User: The target is Immunity protein 50 from Clostridia: MWYDGIDRNTFIKQIYTKVPELLNVRIDAISLKRDGTEVSVVFDMPVYPDNPPEKWNGNNTVSIEISFFVISEFKLEMKDRYMYGNIDIFSHESKIKIVVDGSILCSFVAEAAVIQRMSAYIDTEI

The starting minibinder is: NPEIDLVLSKNFAGFSEEEKEVFAEAALEQLAEDFDPDRGPREIDVPAGGKLYRVLVFARENDDGPYFLLVRATEL

Here is the predicted structure of the unmutated complex.
Amino acid sequence: MWYDGIDRNTFIKQIYTKVPELLNVRIDAISLKRDGTEVSVVFDMPVYPDNPPEKWNGNNTVSIEISFFVISEFKLEMKDRYMYGNIDIFSHESKIKIVVDGSILCSFVAEAAVIQRMSAYIDTEI
Amino acid sequence: NPEIDLVLSKNFAGFSEEEKEVFAEAALEQLAEDFDPDRGPREIDVPAGGKLYRVLVFARENDDGPYFLLVRATEL
Repeated sequence: MWYDGIDRNTFIKQIYTKVPELLNVRIDAISLKRDGTEVSVVFDMPVYPDNPPEKWNGNNTVSIEISFFVISEFKLEMKDRYMYGNIDIFSHESKIKIVVDGSILCSFVAEAAVIQRMSAYIDTEI
Repeated sequence: NPEIDLVLSKNFAGFSEEEKEVFAEAALEQLAEDFDPDRGPREIDVPAGGKLYRVLVFARENDDGPYFLLVRATEL
């Protein structure tokens, strides 16, 4: 699963009976930051959780932020101002490879990753 | 101090639980008073298991509070 190599992944496994593949997801942000050694990827989960915490009641969308650390081979091309794509996160040569393929093309390698935040909100455009 | 979480990356899977605890305690001892979530990574030298390791550490925070992420330990 795409989250297997990501630290702090217990909560996502609790709120989904089956954690979805990240196909054609809405991407809110890709940021290369903090001395150029970290990338943050923020996107909306493609499916709302089937076992959400009660504090999320009344919402329809879950945003997730994943922080990736010790970055190399970072490439980014944006073909459209609407950022959507498939996100693949997998083990490669003892590191983590990230590939985004859609209206945005992004790839990089990281040595570690953490689920930084998950939060629920109302997306009025769905 | 006591609220700073320790996150050891999957790169530490090959160490014993005792060694992992040594790495985590060293990060707290050497870095907690100088905690800065906006700073770049820091390196610390930690003796463990009869060897000396250089450990790469990020200090960050999220909604659950501050944490150290230990990325790797490299034998010197």

All structures and binding outcomes here are computed predictions, not measurements.

The first swap is N11P, in a binder loop where N11 hydrogen-bonds to the backbone of target E111. How does it fare?

Advisor: It ranks lower than the starting design, which remains the reference. P11 makes no lasting contact with the target. Proline has no side-chain amide to form that hydrogen bond, and its ring may also constrain the loop.

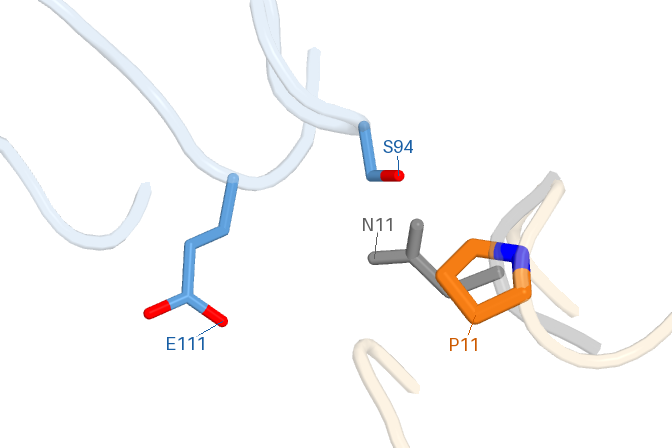
N11P near target S94 and E111, with the old side chain in gray, the new one in orange and target residues in blue. These views use one predicted model apiece and draw its polar contacts as dashes; some don't hold up in repeat predictions, and the text doesn't count them.

User: Binder R60, on strand 3, forms a salt bridge with target E38 and lies against target F69 and R34. What does R60Q do?

Advisor: This variant ranks higher and becomes the reference. Q60 keeps the F69 contact and hydrogen-bonds to target E38 and Q116. Target R34 loses its salt bridge with binder D38 but gains contacts with binder F58 and the R39 backbone. A neutral amide probably relieves the repulsion between the arginines while still giving E38 a partner.

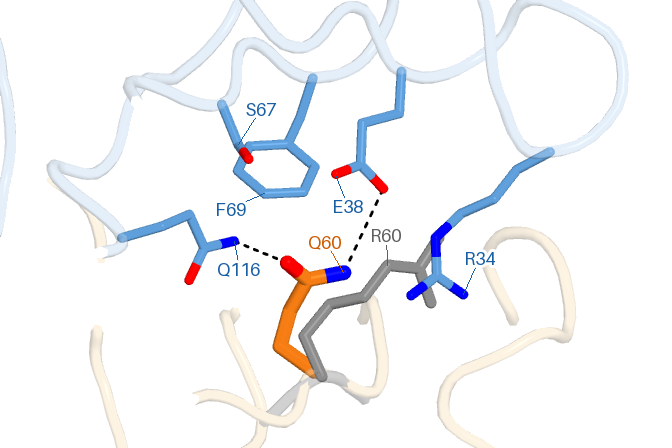
R60Q with target R34, E38, F69 and Q116.

User: On the same strand, binder F58 rests against target R34, T37, F69 and V70. What about F58R?

Advisor: It ranks far lower than the reference. R58 forms a salt bridge with target E38, hydrogen-bonds to T37 and still touches F69, but it loses V70 and brings a positive charge near R34. The new polar contacts apparently cannot replace an aromatic ring on this partly hydrophobic patch.

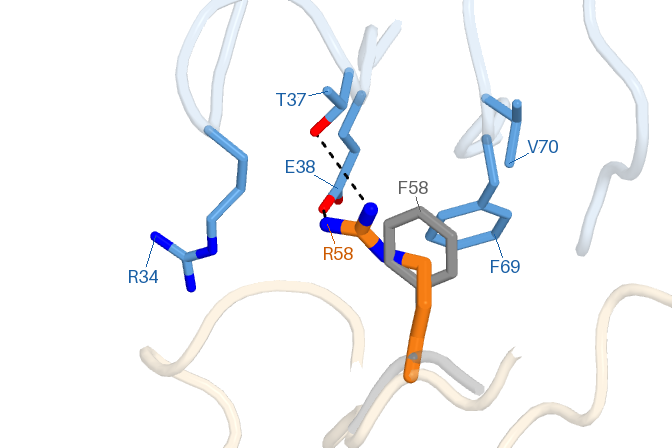
F58R with target R34, T37, E38, F69 and V70.

User: Binder R72, on strand 4, lies along target E111 and forms a salt bridge with it. How does R72E compare?

Advisor: The variant ranks far lower. E72 puts a negative charge beside target E111, and binder N62 also loses a hydrogen bond to target Q116. Turning an attraction into a repulsion is the likely cause.

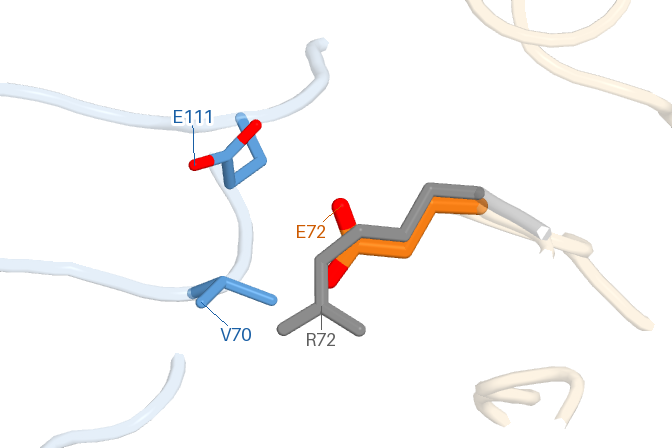
R72E with target V70 and E111.

User: Its neighbor V71 touches target E111 and A112. What happens with V71I?

Advisor: This swap ranks far lower. I71 keeps target A112 and reaches F69 and V70, but leaves E111. Farther away, binder V7 loses target D7, and binder N62 loses a hydrogen bond to target Q116. Among its present neighbors, the larger side chain may shift how the binder's sheet sits on the target.

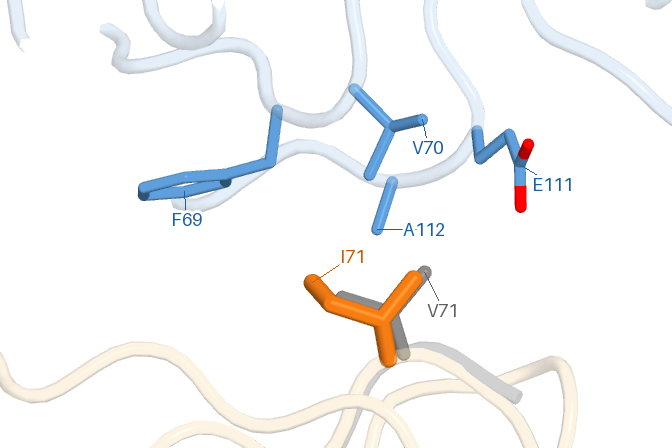
V71I with target F69, V70, E111 and A112.

User: Also on strand 4, binder Y67 leans on target R8 and hydrogen-bonds to target Q116. Where does Y67M land?

Advisor: Far lower than the reference. M67 touches target V114 instead of those two partners, and nearby binder residues rearrange, with D64 forming a salt bridge to target R8. Tyrosine probably suits this site because it offers both a flat face for the arginine and a hydroxyl for the glutamine. Methionine has neither.

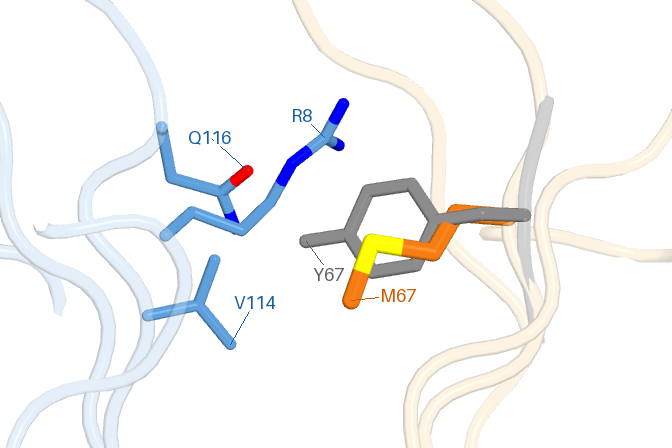
Y67M with target R8, V114 and Q116.

User: Binder S9, in a loop, only grazes target D7 and A112. What is the effect of S9A?

Advisor: It ranks lower. A9 makes the same faint contacts, but binder N11 loses its hydrogen bond to the target E111 backbone, and binder R72 no longer lies snugly along E111. The serine hydroxyl may help hold the loop in shape, serving the interface indirectly.

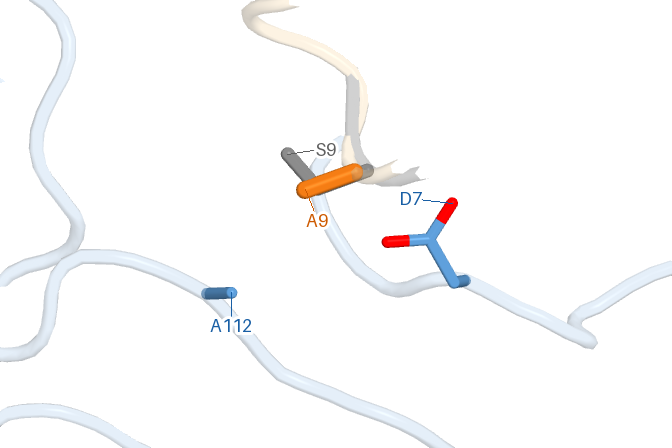
S9A with target D7 and A112.

User: In the reference, binder loop residue D38 just brushes target R34. How about D38Q?

Advisor: The ranking is about the same, so the reference keeps D38. Q38 has equally little contact with R34, which suggests that the negative charge contributes little here.

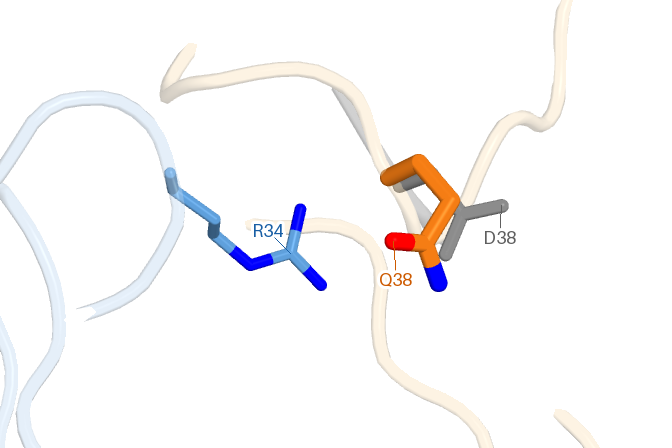
D38Q with target R34.

User: Binder L8, on strand 1, has only marginal contact with target D7. What does L8I give?

Advisor: It ranks roughly level with the reference and is not carried forward. I8 stays at the fringe of D7. Target R34 loses its contact with binder F58 and its hydrogen bond to the binder A59 backbone, so those interactions may be dispensable.

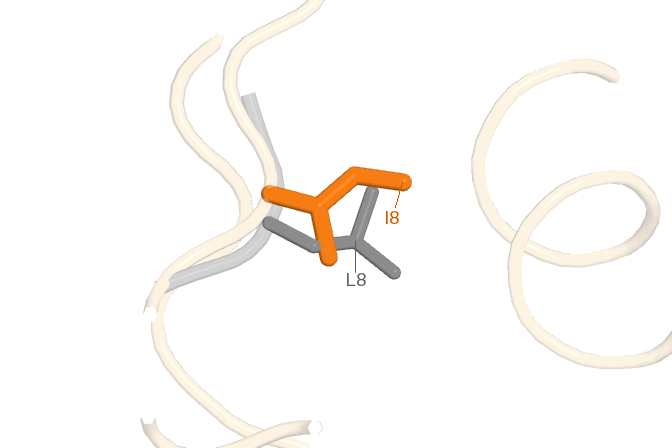
L8I on the binder, with no target residue close enough to be drawn.

User: Back at binder F58, whose ring meets target R34, T37, F69 and V70, how does F58E do?

Advisor: This variant ranks far lower. E58 forms a salt bridge with R34 and still touches F69, but gives up T37 and V70. Both charges have now gained a salt bridge here and fallen well behind, which points to the broad, nonpolar ring as the feature that matters.

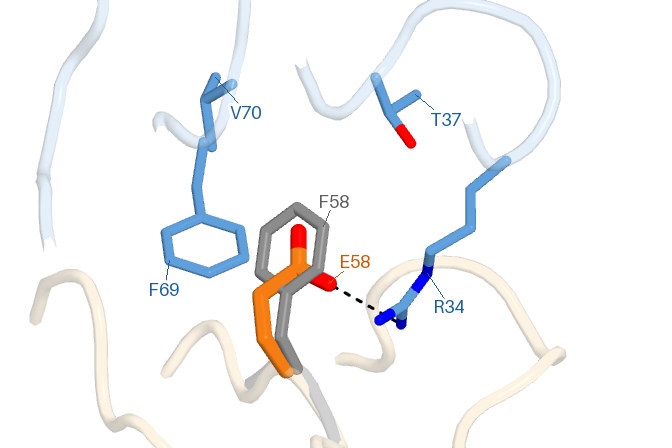
F58E with target R34, T37, F69 and V70.

User: Binder V7, on strand 1, sits against target D7. What comes of V7P?

Advisor: A far lower rank. P7 leaves D7 and only skims target R8, while binder K10 trades its salt bridge with D7 for a backbone hydrogen bond and packing against that residue. Proline lacks a backbone NH and fits poorly in most strands, so it probably distorts this stretch.

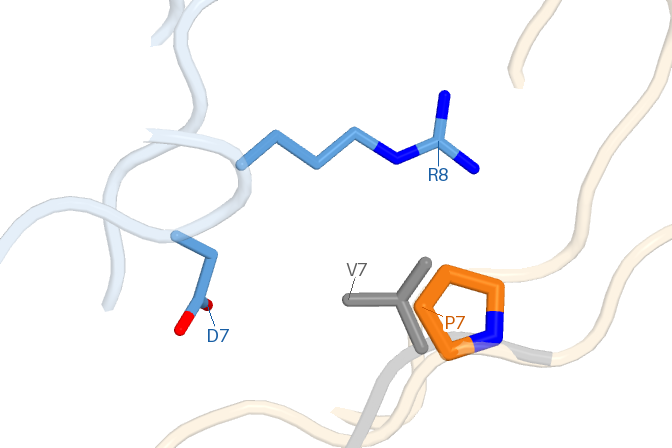
V7P with target D7 and R8.

User: Binder G40 is a loop residue that hardly reaches target R34. And G40K?

Advisor: The rank is essentially unchanged, and G40 stays. K40 lies against target D35 and forms a salt bridge with it. The cost of ordering a flexible lysine and stripping water from the charges may cancel that attraction.

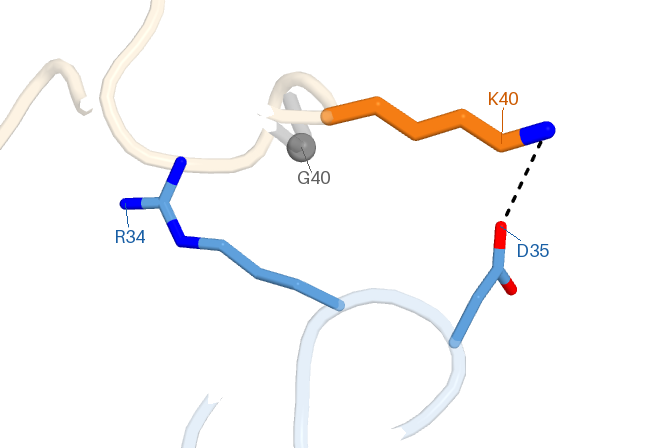
G40K with target R34 and D35.

User: Binder L69, on strand 4, contacts target F69 and V114. How does L69I fare?

Advisor: It ranks higher, so the reference now carries both R60Q and L69I. I69 touches the same two target residues, and binder Y67 now also presses against target Q116. The contacts say little about why, but isoleucine branches near the backbone and favors strands, so it may steady this one while keeping the hydrophobic fit.

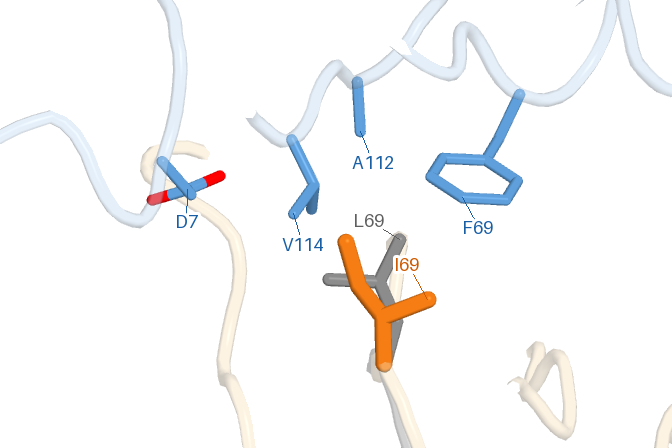
L69I with target D7, F69, A112 and V114.

User: In this reference, binder V71 touches target F69, E111 and A112. What does V71I do here?

Advisor: It ranks about level, and V71 is retained. I71 again gains target V70 and loses E111, keeping F69 and A112, while binder I69 loses target V114. The same swap ranks far lower alongside L69, so its effect depends on binder position 69. The two side chains share a face of the strand, and I69 may better accommodate the added bulk.

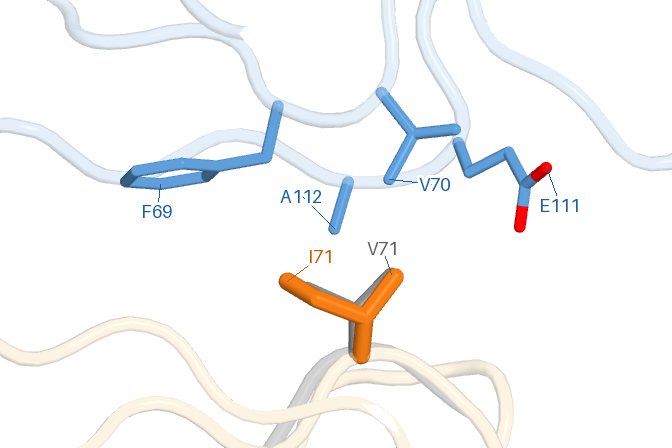
V71I in the binder carrying I69, with target F69, V70, E111 and A112.

User: Binder S9 still makes only glancing contact with target D7 and A112. What about S9I?

Advisor: That variant ranks far lower. I9 makes firmer contact with both, but binder K10 loses its salt bridge with target D7 and its contact with target G5, and binder V7 loses target R8. Like alanine, isoleucine removes a hydroxyl that may organize the loop, and its bulk probably displaces the neighbors as well.

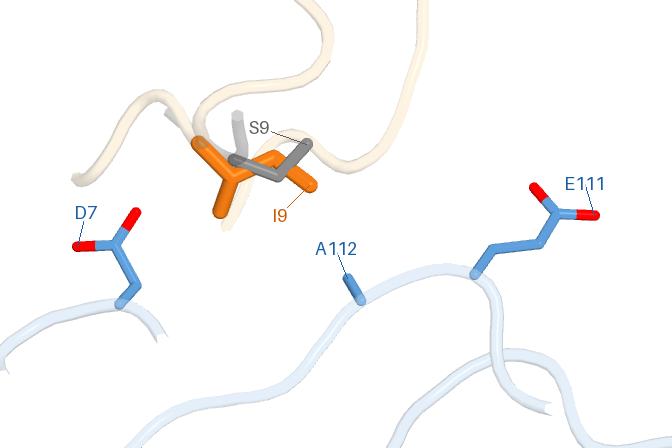
S9I with target D7, E111 and A112.

User: Binder E3, in a loop, has no persistent contact with the target. How does E3D compare?

Advisor: There is no real change in rank, and the swap is not kept. D3 also stays clear of the target, as might be expected from shortening an acidic side chain outside the interface.

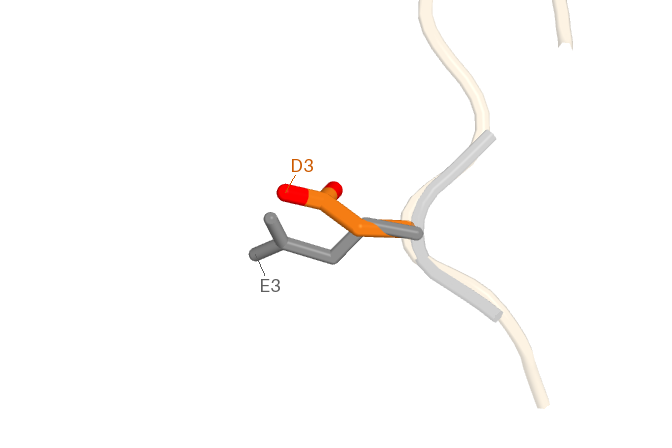
E3D on the binder, with no target residue near enough to be shown.

User: Which design is best overall?

Advisor: The one with R60Q and L69I. It ranks far higher than the starting design, and its interface is predicted with confidence.

Its sequence is: NPEIDLVLSKNFAGFSEEEKEVFAEAALEQLAEDFDPDRGPREIDVPAGGKLYRVLVFAQENDDGPYFILVRATEL

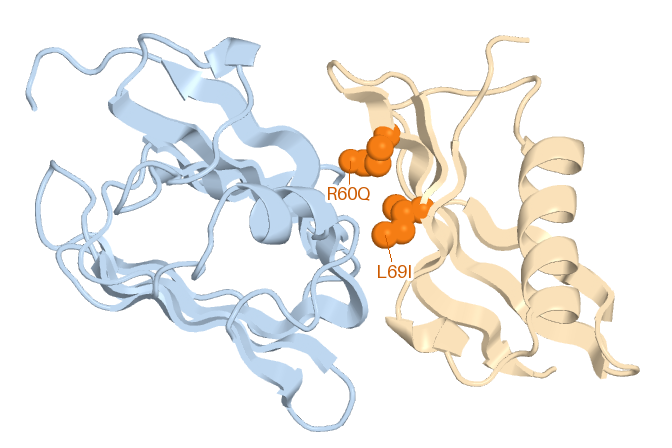
The whole final complex, with the target in pale blue, the binder in pale orange and the side chains from R60Q and L69I as orange spheres.

User: What does this target want from a binder?

Advisor: The predictions favor nonpolar side chains from binder strands 3 and 4 over target F69, V70, A112 and V114. That means an aromatic ring at binder position 58, isoleucine over leucine at 69, and valine at 71, where isoleucine is at best neutral.

Around that center they favor well-matched polar partners. Binder Q60 links target E38 and Q116 without placing a positive charge by R34. Binder Y67 spans target R8 and Q116, with binder N62 also hydrogen-bonding to Q116. Target E111 takes a positive side chain at binder position 72 and a hydrogen bond to its backbone from binder N11. Near the target's N-terminus, binder V7 and K10 engage target D7, apparently supported by the small, polar S9 between them.

The predictions disfavor either charge at binder position 58, an acid at 72, methionine at 67, proline at 7 or 11, and alanine or isoleucine at 9. They also give little reason to add a salt bridge for its own sake: a new one leaves the rank level at position 40, and does not make up for the lost ring at 58.